# Reading a Binder's Strands Against a Lyase

## The starting design and how it sits

The target is a protein from Chromobacteriaceae annotated as lactoylglutathione lyase and related lyases. The family's best-known member, glyoxalase I, helps cells clear toxic methylglyoxal. The sequence used here may be a single domain of a longer protein.

Target: MQYHSGRLLDHVHLQVRDLAASKRFYRAVLQVLGRELTAEGPDYFWADELFVSTTTGQHSHVHLAFQTGDPDLPRRFQQAGLAAGGQAAGQDDSGPRLKSATLLRDPDGNYIEAVFHSGQHTASACLMDSPAPFSVCE

The binder is a minibinder of 65 residues, and this is where it begins.

Starting design: DDNKVYRIITIPNPDEDTYTVIVQVYDEDLDRFVDIVTIKGRGSAVIPIFIDPDDNTIYIGAYPN

Everything said here about structure or binding is computed; nothing has been measured.

In the starting model, two binder strands do most of the work. On strand 3, the backbones of Thr38, Lys40 and Arg42 hydrogen-bond with the target's backbone at His13, Asp10 and His11, and Leu8. On strand 5, Ile58 does the same with His61 and His63. Around this frame, Val25, Asp27, Val34 and Ile36 rest on the target's Gln58, while Ala45, Ala62 and Pro64 cover Leu8.

Each trial below changes the working design, meaning the best one so far. Try answering each question before reading on.

## Strand 5 and the loops beside it

Asn56 sits on strand 5 of the binder, where it only grazes the target's His61. What happens to binding in the N56G variant?

It likely stays about the same, so the working design keeps Asn56. Gly56 grazes His61 just as lightly, and although the binder shifts and Thr38 now touches His13, the prediction hardly moves. A side chain with so little contact probably has little to lose here.

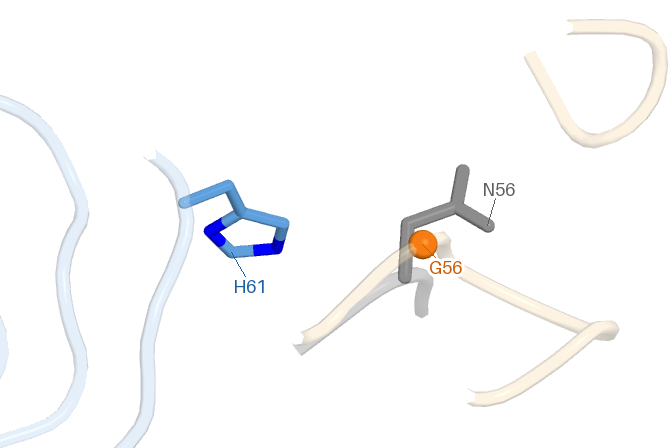
N56G beside the target's His61, with the old side chain in gray, the new one in orange and the target in blue. These views use one predicted model apiece and draw its polar contacts as dashes; some don't hold up in repeat predictions, and the text doesn't count them.

The next trial makes four substitutions. Ile47, in a loop, rests on the target's Leu9; Ile60, on strand 5, skims Val62; Phe50 and Gly61 have no lasting contact. Suppose I47V/F50Y/I60F/G61D were present. Would this binder become a poorer binder of the target?

No, a better one, by prediction, and all four substitutions are carried forward. Phe60 now lies against Val12, Val62 and Leu64, and Asp61 comes near Met128 and Phe134. Val47 keeps only a light touch on Leu9, and Tyr50 has no steady partner. A larger aromatic side chain among apolar target residues may help, but the four arrive together and the binder also shifts, so no single one earns the credit.

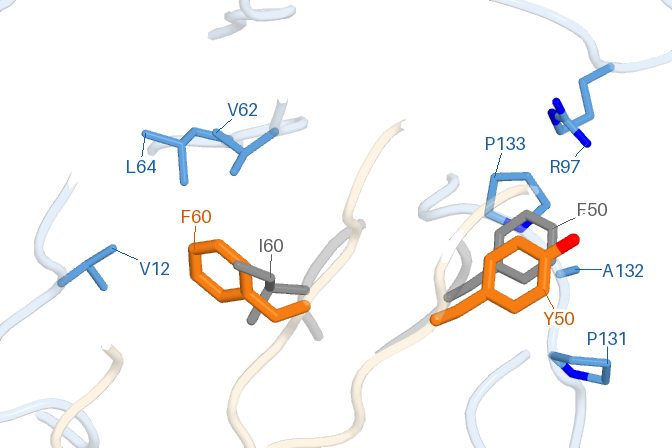
I60F and F50Y, with the target's Val12, Val62, Leu64, Arg97, Pro131, Ala132 and Pro133.

## Position 41, and strand 5 again

Gly41 lies on strand 3 between two residues that pair with the target, and it comes only lightly near Leu8, Leu9 and Asp10. Tag the G41A variant with one of: better, worse, tie.

Better, and by a large predicted margin, so Ala41 joins the working design. Yet Ala41 has the same light contacts as Gly41, and Val37 even loses its touch on Ser60. The contacts do not explain a gain of this size; they show only that one extra methyl group fits.

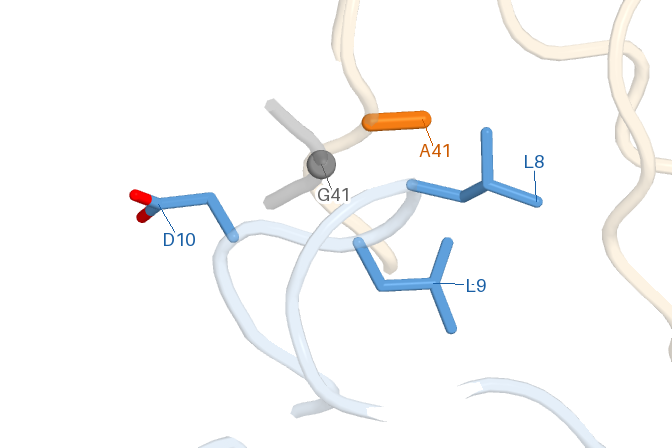
G41A near the target's Leu8, Leu9 and Asp10.

Asn56 now comes up a second time, in a changed binder, still just grazing His61. Classify the effect of N56G on binding to the target as increased, decreased, or unchanged.

Increased, according to the model, and Gly56 is carried forward. The same substitution made no real difference in the starting design, so its value seems to depend on its surroundings. Gly56 itself gains nothing; the one new contact is Val37 on Ser60, which is too little to account for the result with confidence.

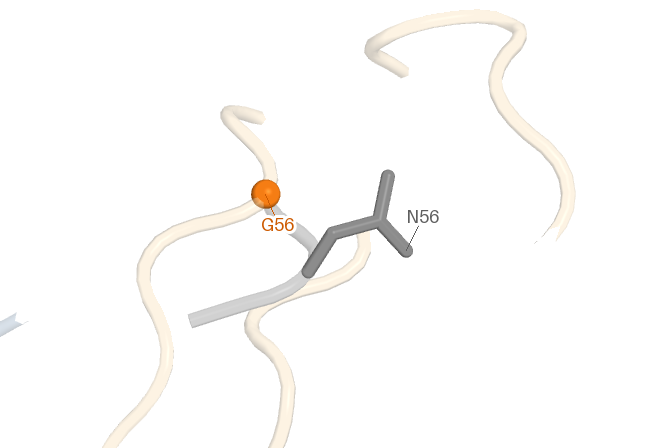
N56G on strand 5, where no target residue is close enough to be drawn.

## Across the paired strands

Four positions change next. In the working design, Val25 rests on Gln58; Ile36 covers Gln58 and His59, and its backbone hydrogen-bonds to Ser60; Ile39 sits on Val12; Tyr50 now lies against Arg97. V25L/I36F/I39V/Y50V: keep or toss, binding-wise?

Toss; predicted binding worsens greatly, and the working design stands. The model no longer settles on a reliable placement for the binder, so there are no new contacts to interpret. Each substitution alters size or shape at a contact, but this trial cannot say which one matters.

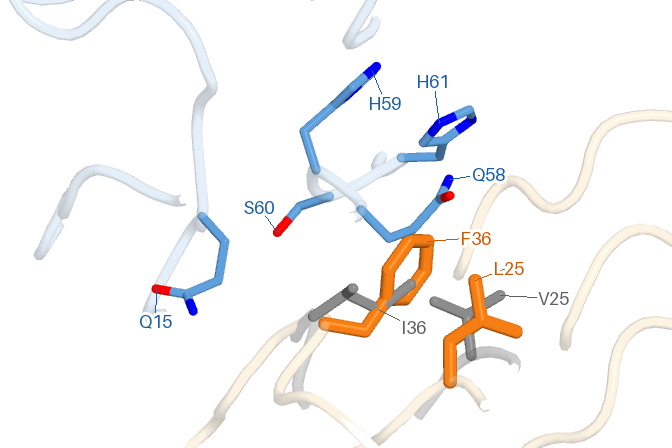
I36F and V25L, with the target's Gln15, Gln58, His59, Ser60 and His61.

Ile58 pairs through its backbone with His61 and His63, while its side chain covers Val62. Could you give me your best estimate of whether I58K strengthens, weakens or preserves binding to the target?

Weakens it, by this estimate, and severely; Ile58 stays. The modelled complex loses its dependable arrangement. A likely reason is that lysine brings a positive charge to a spot where an apolar side chain had met an apolar valine.

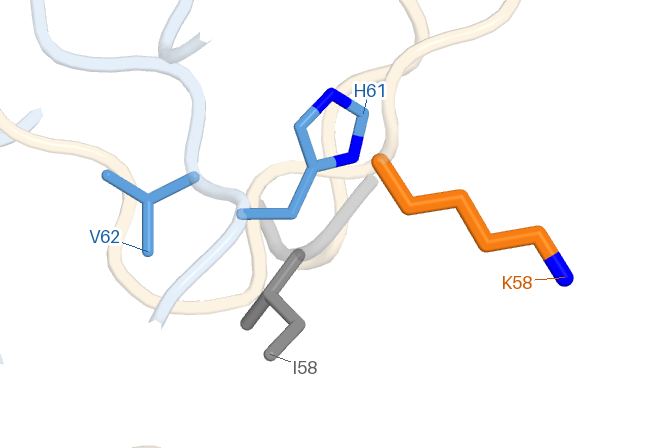
I58K laid onto the earlier design's pose, near the target's His61 and Val62.

Another group of four: Asp35 hydrogen-bonds through its backbone to Gln15; Lys40 pairs with Asp10 and His11 and forms a salt bridge with Asp10; Tyr59 rests on His63; Phe60 covers Val12, Leu64 and Met128. What happens to binding in the D35S/K40L/Y59R/F60Y variant?

It likely goes down, a long way, and none of the four is kept. Once more the prediction offers no trustworthy pose. Leucine cannot form lysine's salt bridge, which may contribute, but the other three changes are tangled up with it.

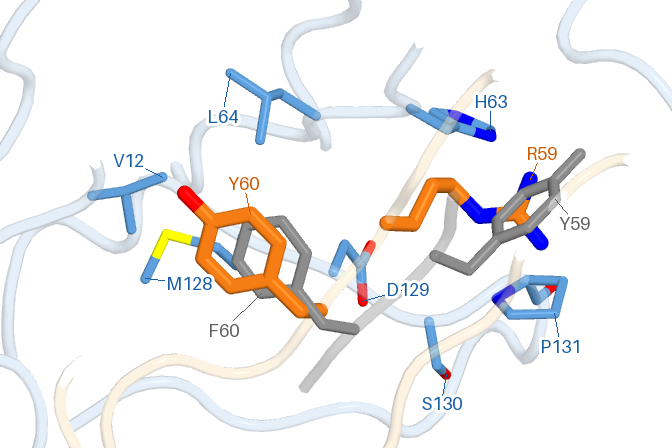
F60Y and Y59R laid onto the earlier design's pose, near the target's Val12, His63, Leu64, Met128, Asp129, Ser130 and Pro131.

Now consider Asp27, which rests on Gln58; Arg42, which pairs with Leu8 and covers it; Val47, which skims Leu9; and Asp61, which lies close to Met128, Asp129 and Ser130. Suppose D27V/R42M/V47M/D61E were present. Would this binder become a poorer binder of the target?

Yes, a plainly poorer one, the model expects, so the working design is unchanged. This happens even though Met42 reaches Arg7, Leu8 and Asp10, and Glu61 settles on Met128. Meanwhile Ile36 loses His59, and Val37 loses Leu14 and Ser60. Those losses may outweigh the gains, though the cause cannot be pinned to one substitution.

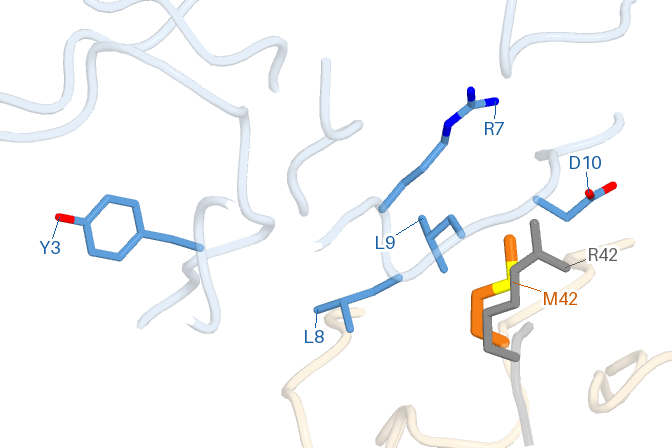
R42M near the target's Tyr3, Arg7, Leu8, Leu9 and Asp10.

Ile39, on strand 3, presses its side chain against the target's Val12. Tag the I39R variant with one of: better, worse, tie.

Worse, by a large predicted margin; Ile39 remains. The model finds no stable home for the altered binder. Arginine is long and charged, which probably suits a place beside valine badly.

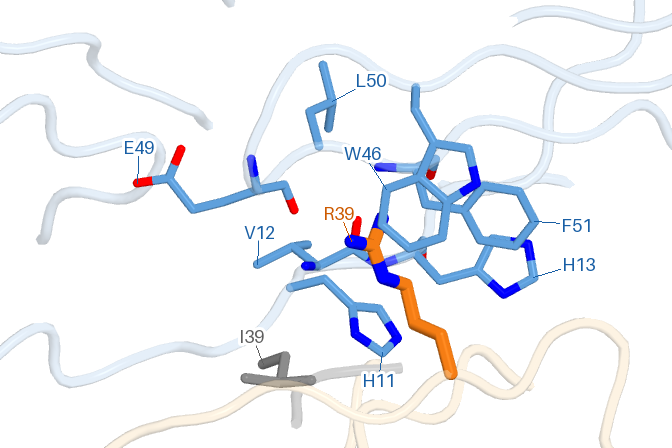
I39R laid onto the earlier design's pose, near the target's His11, Val12, His13, Trp46, Glu49, Leu50 and Phe51.

## The end of strand 5

Asp61 follows strand 5 and makes only slight contact with Met128, Asp129 and Ser130. Classify the effect of D61G on binding to the target as increased, decreased, or unchanged.

Decreased, and strongly, in the prediction, so Asp61 stays. Gly61 has no steady partner. Phe60 picks up Val62, but Val37 lets go of Leu14. Losing a charged, polar side chain may matter, yet such slight contacts do not explain so large a drop.

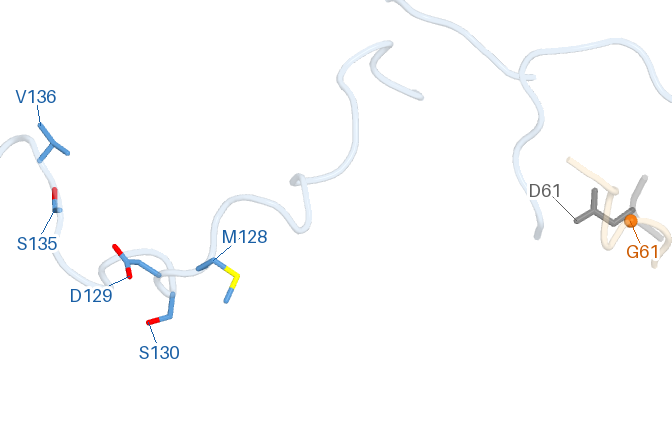
D61G near the target's Met128, Asp129, Ser130, Ser135 and Val136.

Phe60, one residue earlier, covers Val12, Leu64 and Met128. F60Y: keep or toss, binding-wise?

Toss; computed binding worsens greatly, and Phe60 is retained. This substitution appeared earlier within a group of four, and here, alone, it is enough to cost the model its settled pose. Tyrosine differs from phenylalanine by one hydroxyl, so the likely problem is a polar group among apolar neighbors.

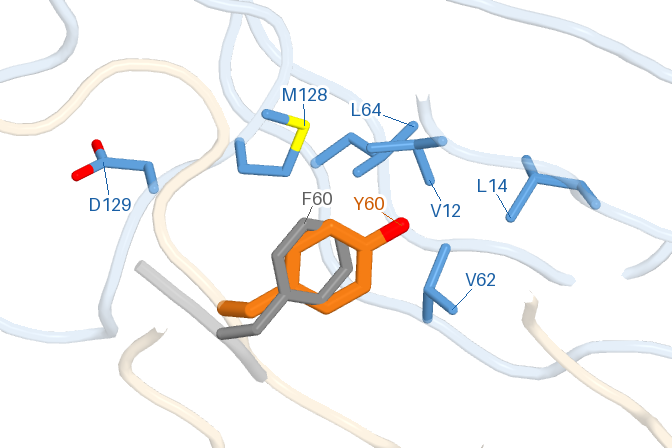
F60Y laid onto the earlier design's pose, near the target's Val12, Leu14, Val62, Leu64, Met128 and Asp129.

Thr57 hydrogen-bonds to His61 and also touches Val62, His63 and Tyr111. Could you give me your best estimate of whether T57E strengthens, weakens or preserves binding to the target?

Weakens it, by this estimate, and heavily; Thr57 stays. Glu57 does find partners: its side chain hydrogen-bonds to the backbone of Val62 and His63 and lies against Val62 and Tyr111. But the binder shifts, Ile36 loses Gln58 and His59, and Val37 loses Leu14. The larger, charged side chain probably gains its own contacts at its neighbors' expense.

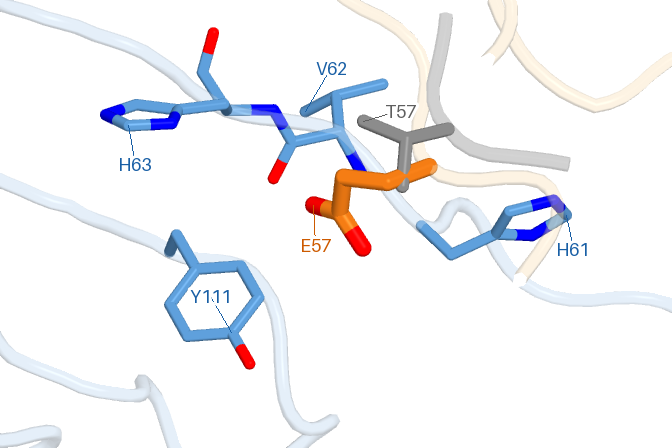
T57E near the target's His61, Val62, His63 and Tyr111.

Tyr59 holds its aromatic ring against His63. What happens to binding in the Y59Q variant?

It likely goes down, by a wide margin, and Tyr59 is kept. No reliable pose emerges. Glutamine is polar and has no ring, so it probably makes a poor substitute beside histidine.

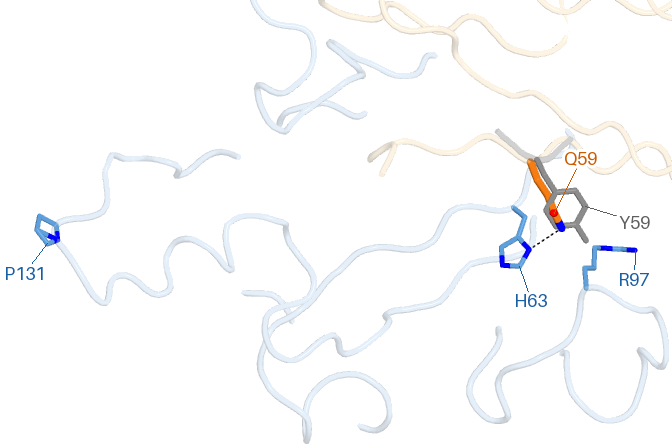
Y59Q near the target's His63, Arg97 and Pro131.

Tyr59 changes again, now with three others. Val37 touches Leu14, Ser60 and Val62; Thr38 pairs by backbone with His13; Ala45 covers Leu8. Suppose V37I/T38S/A45Y/Y59F were present. Would this binder become a poorer binder of the target?

Yes, a much poorer one, as modelled, and all four are left out. The arrangement becomes uncertain again. Ala45 to tyrosine is the biggest jump in size, but blaming it would be a guess, since the four are never separated.

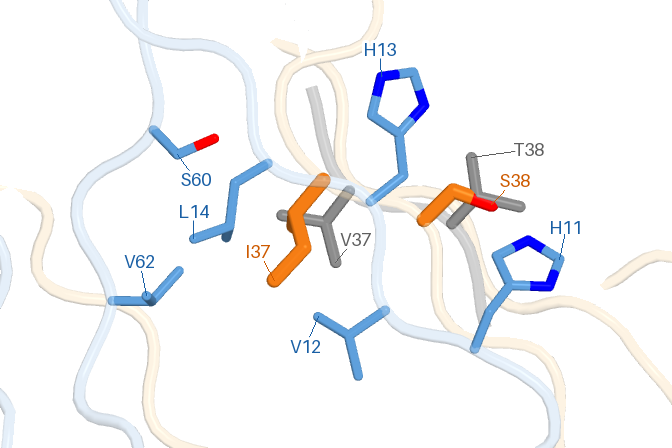
V37I and T38S, with the target's His11, Val12, His13, Leu14, Ser60 and Val62.

## Strand 3 and the edge near Arg97

Ala41 is lightly placed near Leu8, Leu9 and Asp10. Tag the A41F variant with one of: better, worse, tie.

Worse, with a large predicted loss, so Ala41 remains. The binder no longer has a confident placement. Phenylalanine is far bulkier than alanine, and there is probably no room for it this close to the target.

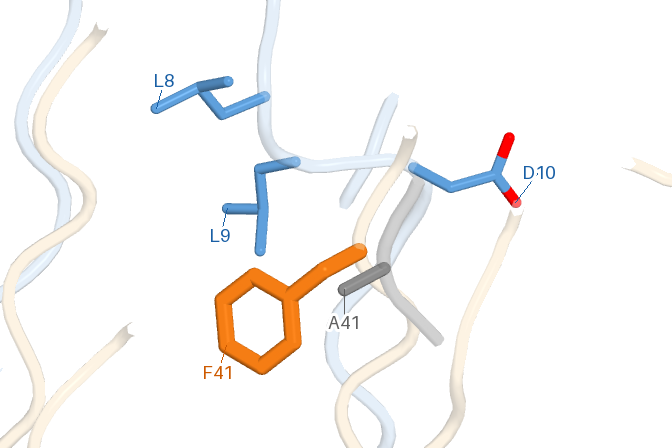
A41F near the target's Leu8, Leu9 and Asp10.

Ile36 covers Gln58 and His59, with its backbone bonded to Ser60. Classify the effect of I36Y on binding to the target as increased, decreased, or unchanged.

Essentially unchanged, the model suggests, and the working design keeps Ile36. Tyr36 holds the backbone bond and spreads over Gln58, His59, Ser60 and His61, while Phe60 gains Val62. Against that, Asp27 loses Gln58, and Val37 loses Leu14 and Val62. The gains and losses may roughly cancel.

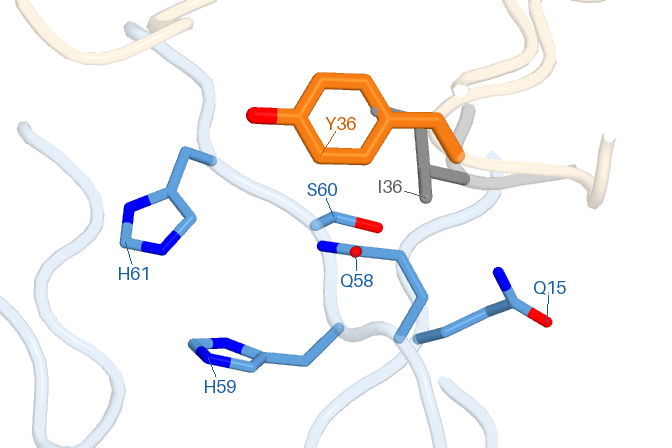
I36Y near the target's Gln15, Gln58, His59, Ser60 and His61.

Asp52, on strand 4, passes close to Arg97 without settling on it. D52Q: keep or toss, binding-wise?

Either. Predicted binding is about level, and Asp52 stays by default. Gln52 skims Ser94 and Gly95 instead, and Val37 drops Ser60 and Val62. Giving up a negative charge near arginine seems to cost little, perhaps because the contact was so light.

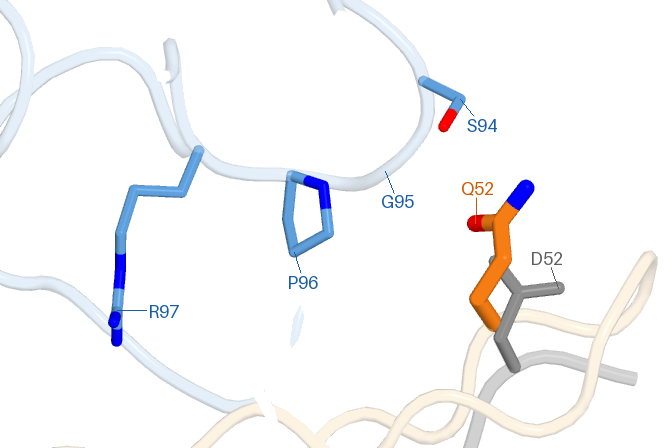
D52Q near the target's Ser94, Gly95, Pro96 and Arg97.

Four more positions change together: Val34, which rests on Gln58; Lys40, with its backbone pairing and its salt bridge to Asp10; Arg42, paired with Leu8; and Asp54, which has no steady contact. Could you give me your best estimate of whether V34Y/K40R/R42L/D54A strengthens, weakens or preserves binding to the target?

Weakens it, by this estimate, plainly though not drastically, so the working design holds. Tyr34 still rests on Gln58, and the backbone pairing at 40 and 42 survives. Ile39 gains Leu9 and Thr57 touches His61, but the salt bridge to Asp10 disappears and Asp27 loses Gln58. The lost charge pairing may contribute, without being proven responsible.

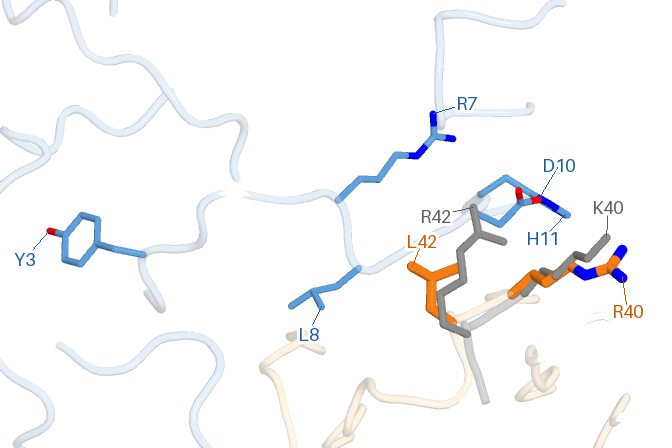
K40R and R42L near the target's Tyr3, Arg7, Leu8, Asp10 and His11.

## The design that remains

The overall best is the starting design with G41A, I47V, F50Y, N56G, I60F and G61D. It is predicted to bind far better than the start.

Final design: DDNKVYRIITIPNPDEDTYTVIVQVYDEDLDRFVDIVTIKARGSAVVPIYIDPDDGTIYFDAYPN

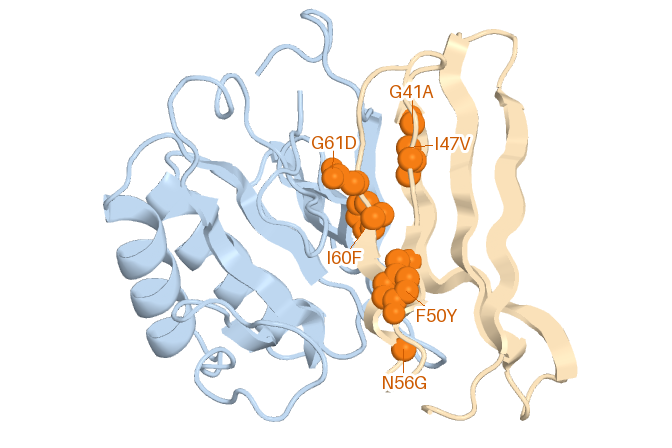
The whole final complex, with the target in pale blue, the binder in pale orange and the side chains that differ from the start as orange spheres.

## What this target wants from a binder

The predictions favor two strands that pair with the target's backbone, one along Leu8 to His13 and the other at His61 and His63, with side chains chosen to fit closely around them.

Apolar side chains suit the apolar spots. Ile39 against Val12 and Ile58 against Val62 each fail badly when given a positive charge. Phe60, among Val12, Leu64 and Met128, does not tolerate even tyrosine's added hydroxyl. Tyr59 belongs beside His63: glutamine fails there alone, while arginine and phenylalanine fail only in company, so their own effects are unknown.

Size matters where space is short. At position 41, alanine is favored over both glycine and phenylalanine. At 57, threonine is favored over glutamate, even though glutamate makes hydrogen bonds of its own.

Some preferences are harder to explain. Asp61 is strongly favored over glycine despite its light contacts, and Gly56 helps only after other changes are in place. Lys40 and Arg42 look worth keeping, since every group that replaces either one does worse, but neither is tested alone.

Positions 36 and 52 offer more freedom: isoleucine or tyrosine at the first, aspartate or glutamine at the second. What the predictions advise against is charge beside Val12 or Val62, bulk at 41, and trusting a new contact without checking what its neighbors lose.